Side-chain replacements in an antibody Fv against a Campylobacter periplasmic protein

The binder, an antibody Fv, covers a surface of strands and adjoining loops on a periplasmic protein from Campylobacter. Binding has not been measured, and every structure and outcome described here is a computed prediction.

Target sequence: MKYDNKEILYFPPLLSPQITINAGFNLYGKEKLAKYDPKPNARTITHKYYLRNLGEARKLENYFLSKQAMLKSFFIPSYKRDFLALDKQSAPIDAIDIQNTNGGYAVYNQSRFIFLPKYNFSTQIIDIRKDTKKDCEVMILKDTFKTDITADTLIMELINVRFDTDTFTLSKNGAVGYTTTLKFKEVFYE

Starting design: VH: QVQLQQPGAELVKPGASVKLSCKASGYDFTMYYINWVKQRPGQGLEWIGNIDNFDGYTNYNERFKSKATLTVDTSSSTAYMQLSSLTSDDSAVYYCARQDLDNPALEYWGQGTLVTVSA VL: EIVMTQAAPSVPVTPGESVSISCRSSKSLTNENGNTELYWFLQRPGQSPQLLIYRASNRYSGVPDRFSGSGSGTAFTLRISRVEAEDVGVYYCLQLEEYPYTFGAGTKLELK

Folding the sequences together gives this model.
């Protein structure tokens, strides 16, 4: 799973948008997630992973090693519904009508990206602008999305990062399962 | 709504085998473990073993390893426990319980199957 | 194998009183994440066990706030404030730190 020749780490074990294979229980919770920032500095993101067995843990470890710890950048999704699409938008989609936040999205710059996991679709945000006639904001996409958009469509921010540590640590979580915590530092496109 | 359905009772003869079912509904069956627990009348709880519904991998209490065989049928969302070579010591209620890989664990239990081994 | 000990086989109680039920393990139940893999269940007469407390101190959803758990390492306590008639039954501790999973023998809560 890639965008702009960079890999997307979409937890596990597959790059498929059908991530429910691992019950989804370790991708959300109390950990600090990517946040929107009006004057963005490089963000620090922490994700906690719950891994069914040692095989899944080895897959994630191999990914960590493949990025040479902190040397190679890659994308991670926020794992949040960062944008609320308005209902009933017909393909082809070059722009998404999203909920009006009175300029809450307007501080996004050209180095920001989105990910629609169900469709394995990623693109850069070109611009977000207000549409007073529709009472919405309009997200202009670099690439065309070829499926209809509904209010239920999950849209995540996609963040360009490097690992923010050079160690990978597994913790056994009782009789069954493993956990690891990975930290990331945002890297801006320039 | 999460449910684990078990038959209420089984009457069996000594030396026979019985296959107990635990039918799951209301969740993704393959993402959890099913544990099996024995309780003799008026006695405490005893863990028999569990099975990972994702791939059928089993863990047994050594005391039950020659008595119980755990299996799953993912197409019907049903876990099974076969008890072999039944004796009067096997007369008990047998529960199934779902285990999440995170917490809480063992949050949903079946109603139990009363197995009566009668000569 | 971890041995779980509930020293009191029964505890008589008057409705409205508070009680404590003890459980000890033969080995620390703290996992590598720092969580304690100790669980409390209530089995009412004729019913399946129901989860009350997970990871020693966390009340399961829908469990009244008069139930609380405490302890770490090898010594654990379930506290029930203002006991009600519906609290009658057998209380079990269970460890999920290592196989085989093991229960305490149970402590029966009886009304006087």
């Amino acid at each position: 799973m890639k965008y702009d020749n960079k890999e997307i780490l979409y937890f596990p074990p597959l790059l498929s948008p059908q991530i429910t294979i691992n019950a989804g229980f370790n991708l959300y919770g109390k950990e600090k997630l990517a946040k929107y920032d009006p004057k963005p500095n490089a963000r620090t993101i922490t994700h906690k992973y719950y891994l069914r067995n040692l095989g899944e843990a080895r897959k994630l470890e191999n990914y960590f090693l493949s990025k040479q710890a902190m040397l190679k950048s890659f994308f991670i999704p926020s794992y949040k519904r960062d944008f609320l699409a308005l209902d009933k938008q017909s393909a082809p989609i070059d722009a998404i009508d999203i909920q009006n936040t009175n300029g809450g999205y307007a501080v996004y710059n050209q180095s920001r990206f989105i990910f629609l996991p169900k469709y394995n679709f990623s693109t850069q945000i070109i611009d977000i602008r207000k549409d007073t006639k529709k009472d919405c904001e309009v997200m202009i996409l670099k690439d065309t999305f070829k499926t209809d958009i509904t209010a239920d469509t999950l849209i995540m921010e996609l963040i360009n990062v490097r690992f923010d540590t050079d160690t990978f640590t597994l913790s056994k979580n009782g009789a069954v399962g493993y956990t690891t915590t990975l930290k990331f530092k945002e890297v801006f496109y320039e | 709504q999460v449910q684990l359905q078990q038959p209420g009772a089984e009457l069996v003869k000594p030396g026979a085998s019985v296959k107990l079912s635990c039918k799951a509904s209301g969740y993704d069956f393959t993402m959890y473990y099913i544990n099996w627990v024995k309780q003799r009348p008026g006695q405490g709880l005893e863990w028999i073993g569990n099975i990972d519904n994702f791939d059928g991998y089993t863990n047994y209490n050594e005391r039950f390893k020659s008595k119980a065989t755990l299996t799953v049928d993912t197409s019907s969302s049903t876990a099974y426990m076969q008890l072999s070579s039944l004796t009067s010591d096997d007369s008990a209620v047998y529960y199934c319980a779902r285990q999440d890989l995170d917490n809480p664990a063992l949050e949903y239990w079946g109603q139990g199957t009363l197995v009566t081994v009668s000569a | 194998e971890i041995v779980m000990t509930q020293a009191a086989p029964s505890v008589p109680v008057t409705p409205g009183e508070s009680v404590s039920i003890s459980c000890r393990s033969s080995k620390s139940l703290t996992n590598e994440n720092g969580n304690t893999e100790l669980y409390w269940f209530l089995q009412r007469p004729g019913q399946s066990p129901q989860l009350l407390i997970y990871r020693a101190s966390n009340r399961y959803s829908g469990v009244p706030d008069r139930f609380s758990g405490s302890g770490s390492g090898t010594a654990f306590t379930l506290r029930i404030s203002r006991v009600e008639a519906e609290d009658v039954g057998v209380y079990y501790c269970l460890q999920l730190e290592e196989y085989p999973y093991t229960f305490g023998a149970g402590t029966k809560l009886e009304l006087k």

Binder residues are labelled heavy or light; all others belong to the target. Numbering is sequential along each chain and follows no antibody scheme. Each mutant is made from the working design, the best so far, and compared with it.

The first mutant carries heavy D102F, in CDR-H3. The starting design has no reliable placement on the target, so the aspartate has no assignable contacts. The replacement makes for an essentially unchanged binder in the prediction and is not kept. The phenylalanine rests against target Y50, apparently without benefit.

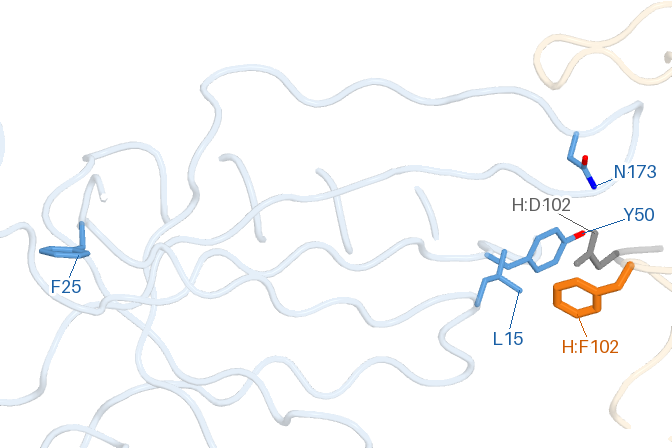
Heavy D102F is shown with target L15, F25, Y50 and N173, with the old side chain gray, the new one orange and target residues blue. Each close-up shows one of several predicted models, with close polar atoms joined by dashes; a bond that most other predictions lack is treated as absent in the text.

Heavy M31R + light Y101G changes CDR-H1 and CDR-L3, again with no known prior contacts. Grafting the pair onto the starting design improves its predicted grip, and this mutant becomes the working design. The Fv now has a defined pose, but heavy R31 only grazes target L14 and R52, and light G101 makes no lasting contact. These contacts do not explain the gain.

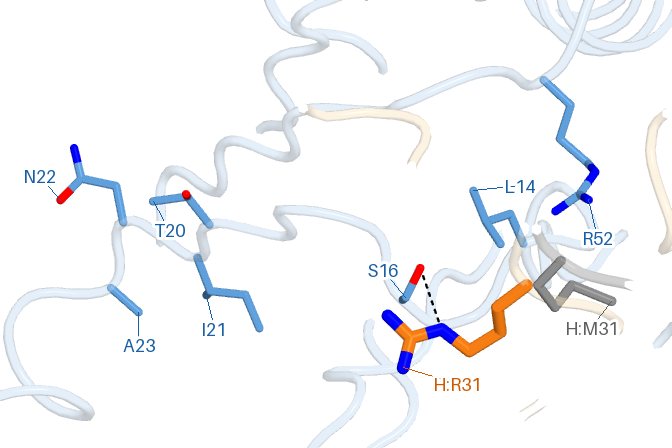
Heavy M31R is shown with target residues including L14, S16 and R52.

Heavy Y33R + Q99F + D102G alters three contacting residues. Heavy Y33 hydrogen-bonds to the target R52 backbone and, like heavy Q99, lies against V176, while heavy D102 touches Y50. With these replacements the complex is expected to form far less readily, and they are dropped. No reliable pose remains, perhaps because several supports are disturbed at once.

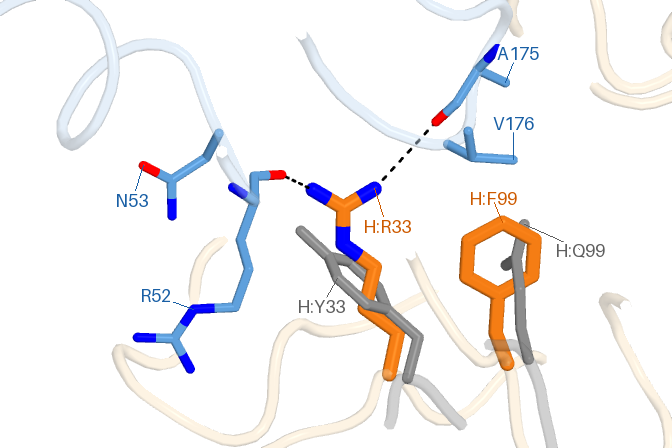
Heavy Y33R + Q99F is shown with target R52, N53, A175 and V176.

Heavy L101F + light N31I replaces a leucine resting on target R52 and an asparagine resting on N173. The predicted result is much poorer binding, and the working design stands. The Fv loses its defined placement. Extra bulk in CDR-H3 or the loss of a polar group in CDR-L1 could be responsible.

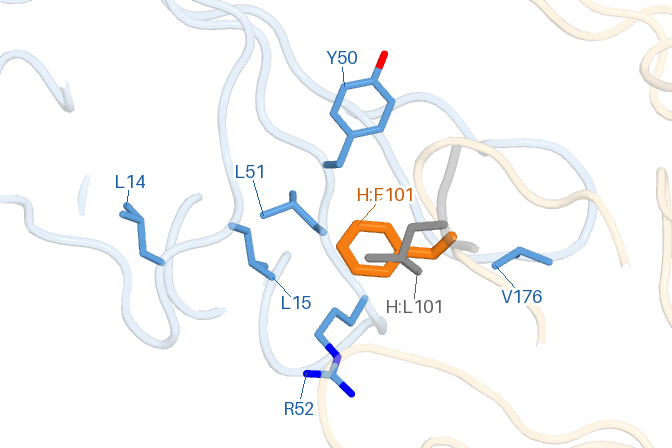
Heavy L101F is shown with target L14, L15, Y50, R52 and V176.

The binder is next altered by light Y99V, which removes a CDR-L3 ring lying against target A175 and V176. Its modelled grip is thereby loosened, and the tyrosine stays. The pose becomes uncertain, suggesting that a short, branched valine cannot cover this nonpolar patch as a ring does.

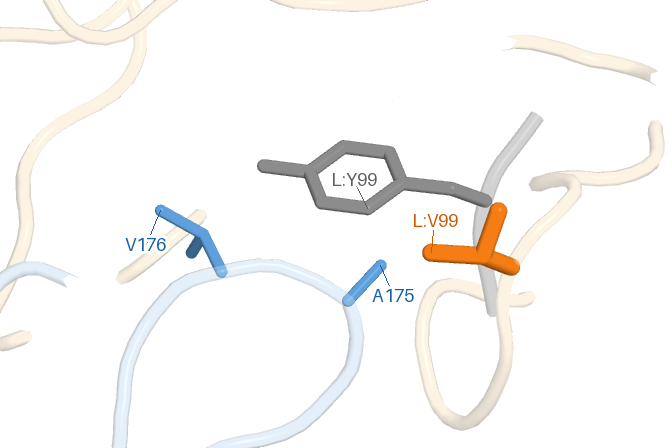
Light Y99V is shown with target A175 and V176.

Heavy D52L replaces a CDR-H2 aspartate that forms a salt bridge with target R52. It makes for a far better predicted binder and joins the working design. The pose shifts, and the leucine meets target Y50. Heavy Y33 trades its hydrogen bond to the R52 backbone for one to Y50, and heavy R31 bonds to the L14 and L15 backbone. Heavy F54 and heavy Y57 lose their packing against R52 and N53, respectively. A nonpolar side chain here probably lets the Fv settle against Y50 without burying a charge.

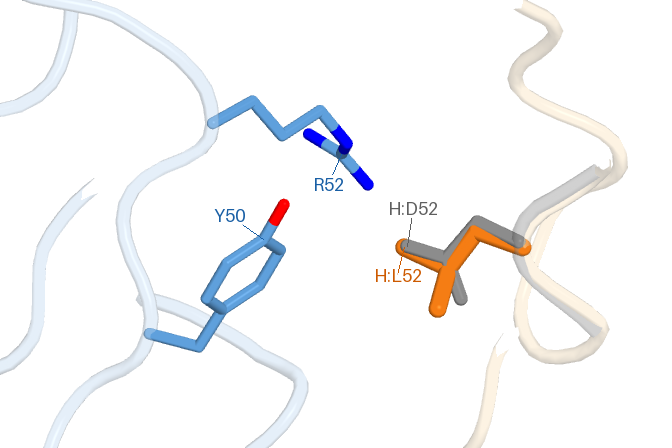
Heavy D52L is shown with target Y50 and R52, with the old binder laid onto the new pose.

Heavy Y33I + light N33D + light Y99F involves both chains. Heavy Y33 bonds to target Y50 and contacts V176, light N33 bonds to the L170 backbone and touches S171, and light Y99 rests on A175. Adding this set loosens the predicted grip, and it is discarded. Both light residues keep their packing, although light D33 lacks the backbone bond, while heavy I33 scarcely reaches Y50 or V176. Loss of the heavy tyrosine's ring and hydroxyl is a plausible cause, though it is not isolated.

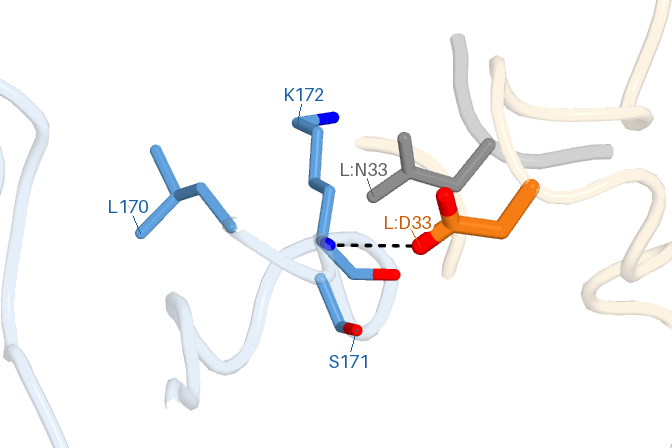
Light N33D is shown with target L170, S171 and K172.

Heavy P104I + light E98M replaces a proline seated against target N173 and V176 and a glutamate that brushes A175. The complex is expected to form about as readily, so the working design stands. The isoleucine makes no stable contact, and the methionine remains marginal. New packing of heavy R31, heavy F54 and heavy L101 against L14 may offset what is lost.

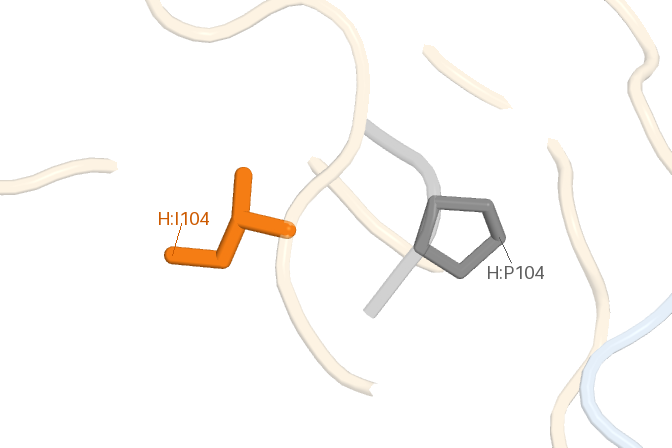
Heavy P104I is shown with the old binder laid onto the new pose and no target residue close enough to draw.

Heavy Y33K + D55W replaces the tyrosine that contacts target Y50 and V176 and an aspartate salt-bridged to R52. The net result is poorer computed binding, and neither replacement is kept. The lysine still bonds to and lies against Y50 but misses V176, while the tryptophan meets Y10, P12 and P13. This new packing apparently fails to make up for the lost ring, the lost salt bridge, or both.

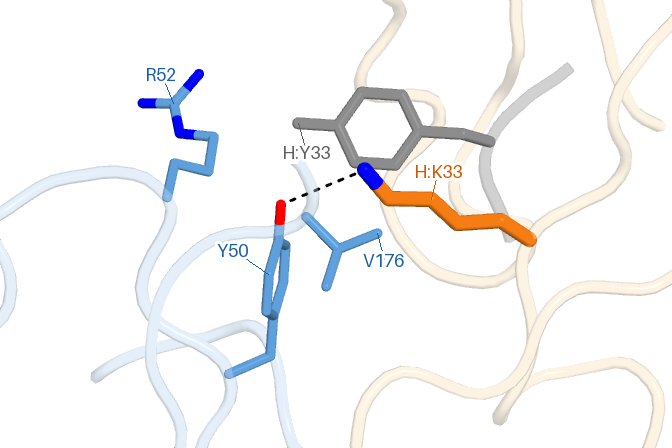
Heavy Y33K is shown with target Y50, R52 and V176.

Heavy R31S alters the residue that hydrogen-bonds to the backbone of target L14 and L15. The predicted grip stays much as it was, and arginine is retained. Serine only brushes L15, so those bonds seem to add little, possibly because water satisfies the same groups equally well.

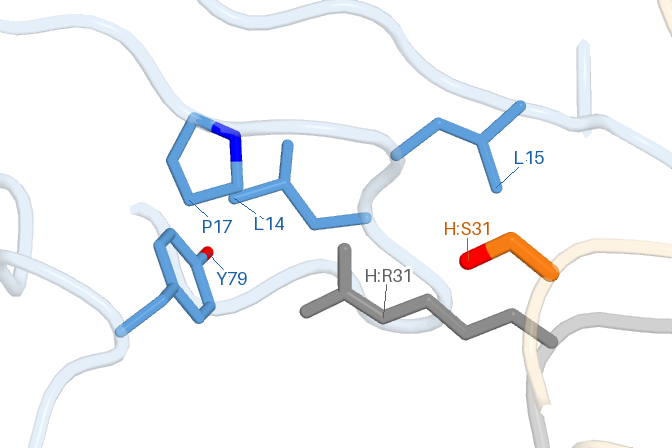
Heavy R31S is shown with target L14, L15, P17 and Y79.

Heavy L101V + light L96Q changes one leucine lying against target L15 and Y50 and another whose backbone bonds to that of A175. The pair makes for a comparable predicted binder and is not adopted. Valine keeps both contacts, reaches V176 and bonds through its backbone to N173, while heavy Q99 leaves V176. Glutamine preserves the A175 bond, presumably because that bond needs no particular side chain.

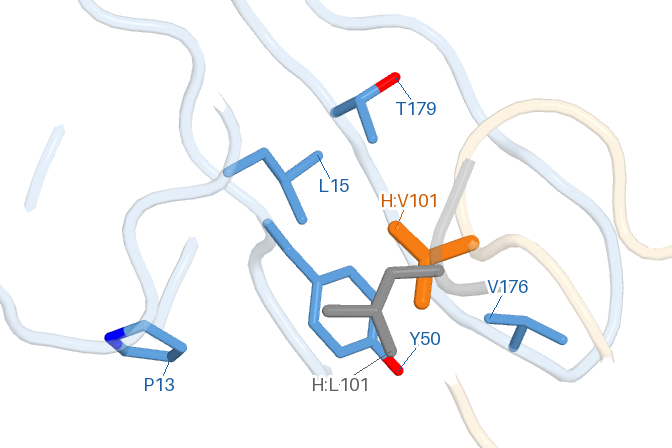
Heavy L101V is shown with target P13, L15, Y50, V176 and T179.

Light N35E replaces a CDR-L1 asparagine that bonds to the target K172 backbone. Grafting it on leaves the modelled grip about the same, and the working design stands. The glutamate has no persistent contact, and light N33 also loses its bond to L170. Both hydrogen bonds appear dispensable.

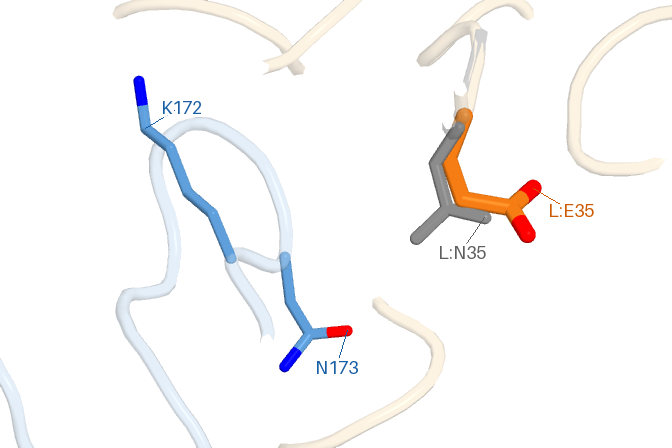
Light N35E is shown with target K172 and N173.

Heavy P104Q + light Y99H changes the proline against target N173 and V176 and the tyrosine against A175. The complex is predicted to form about as readily, and the pair is left out. Glutamine contacts G174 and bonds to the A175 and V176 backbone, while histidine keeps a ring on A175. The new bonds may balance losses elsewhere, including the salt bridge from light E97 to K172.

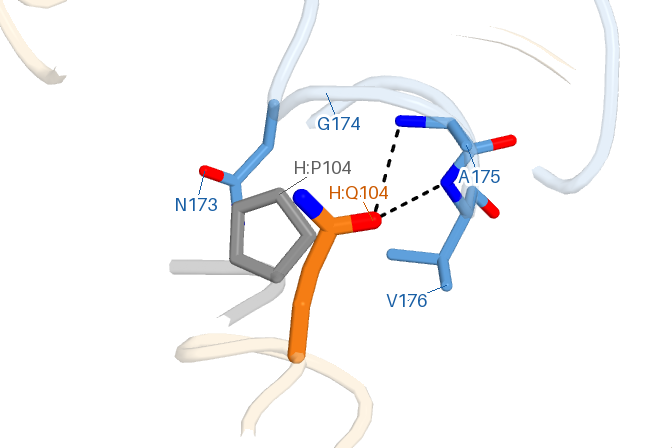
Heavy P104Q is shown with target N173, G174, A175 and V176.

Heavy R31L + light E37L replaces the arginine bonded to the target L14 and L15 backbone and a glutamate touching G174. On balance, predicted binding is poorer, and the mutant is dropped. Heavy L31 meets L14 and Y50, light L37 meets N173 and G174, and heavy F29 gains nonpolar contacts. However, heavy Q99 leaves V176, heavy L101 leaves L15, and heavy D102 loses its salt bridge to K48. The added packing may come at the expense of CDR-H3.

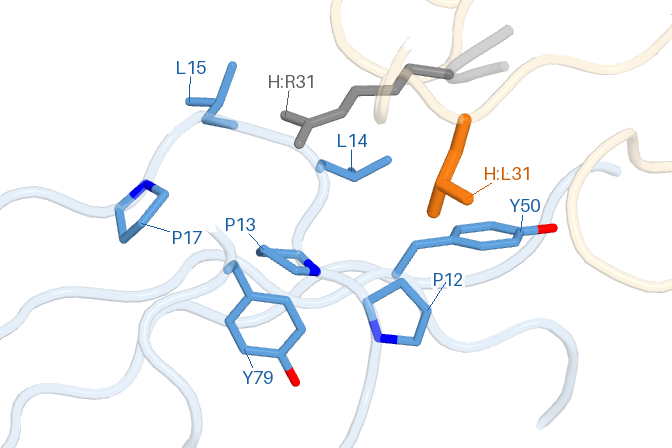
Heavy R31L is shown with target residues including L14, L15, Y50 and Y79.

Heavy R31I + light N33F + light E97F alters the same arginine, the asparagine beside target L170 and S171, and a glutamate that pairs with K172 and bonds backbone to backbone with A175. The predicted grip is greatly loosened, and the set is discarded. Heavy I31 lies against P13 and L14, and light F33 against L170, K172 and Y178, but light F97 loses both polar interactions. Since an earlier mutant tolerates losing that salt bridge, the missing backbone bond or the added nonpolar bulk is the likelier cause.

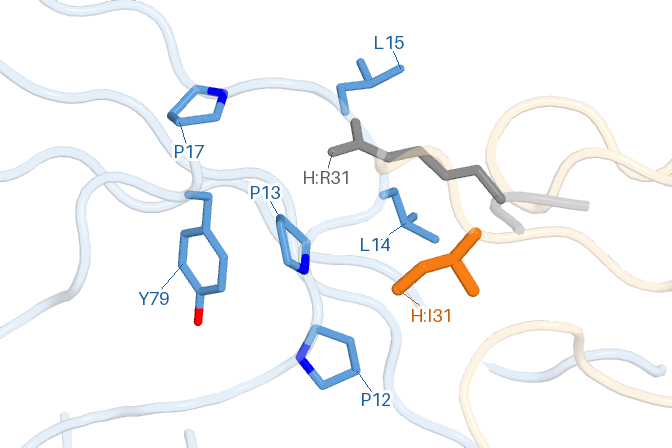
Heavy R31I is shown with target residues including P13, L14 and L15.

Heavy T30E + R31K + D100T replaces a threonine without stable contacts, the arginine bonded to target L14 and L15, and an aspartate that grazes V176. The set makes for a better predicted binder and becomes the working design. Heavy E30 stays off the target, while heavy K31 and heavy T100 only brush L14 and V176, respectively. Light-chain hydrogen bonds to L170, K172 and N173 disappear. The contacts do not account for the gain, and no single replacement can be credited.

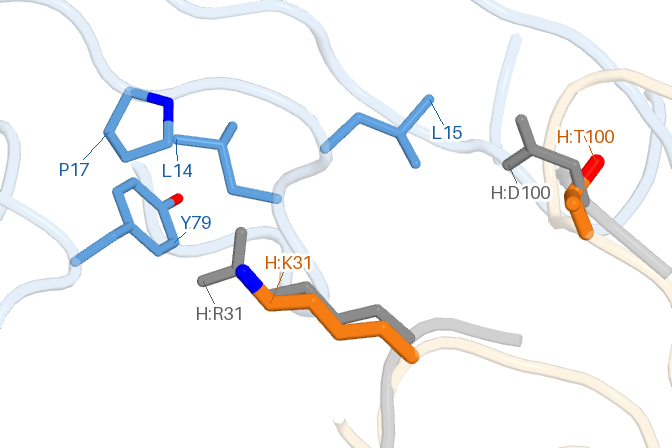
Heavy R31K + D100T is shown with target L14, L15, P17 and Y79.

This mutant is the best design overall, differing from the start by heavy T30E + M31K + D52L + D100T and light Y101G. It is predicted to bind far better than the starting design, with moderate confidence in the modelled interface.

Final design: VH: QVQLQQPGAELVKPGASVKLSCKASGYDFEKYYINWVKQRPGQGLEWIGNILNFDGYTNYNERFKSKATLTVDTSSSTAYMQLSSLTSDDSAVYYCARQTLDNPALEYWGQGTLVTVSA VL: EIVMTQAAPSVPVTPGESVSISCRSSKSLTNENGNTELYWFLQRPGQSPQLLIYRASNRYSGVPDRFSGSGSGTAFTLRISRVEAEDVGVYYCLQLEEYPGTFGAGTKLELK

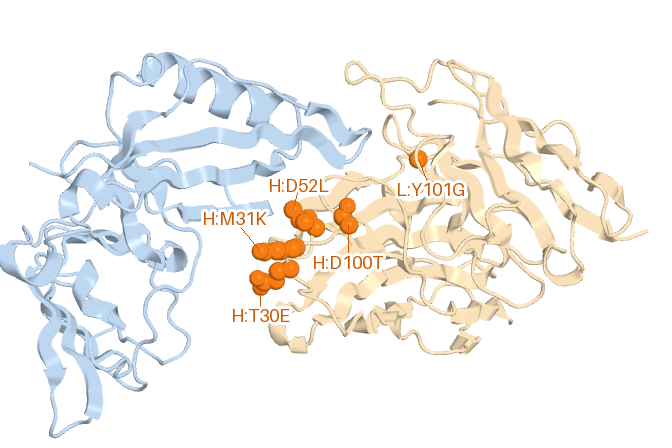
The whole final complex is shown with the target pale blue, the binder pale orange and side chains that differ from the start as orange spheres.

The predictions favor a binder that covers target P13, L15, Y50, A175 and V176 with rings and moderately sized nonpolar side chains. The clearest preference is for leucine over aspartate at heavy 52, which lies against P13 in the final complex. Heavy Y33 supplies a ring and a hydrogen bond to Y50, heavy F54 covers P12 and P13, and leucine or valine at heavy 101 meets L15 and Y50. A ring at light 99 suits A175, alongside backbone bonds from light 96 and light 97. Acidic heavy D55, heavy D102 and light E97 pair with target R52, K48 and K172, respectively, though none is shown to be essential.

The predictions disfavor valine at light 99. On the weaker evidence of combined replacements, they also disfavor removing heavy Y33, placing phenylalanine at heavy 101 or light 97, and putting leucine or isoleucine at heavy 31, where polar side chains are tolerated. Extra nonpolar contact is not favored when it comes at the cost of existing CDR-H3 or CDR-L3 interactions.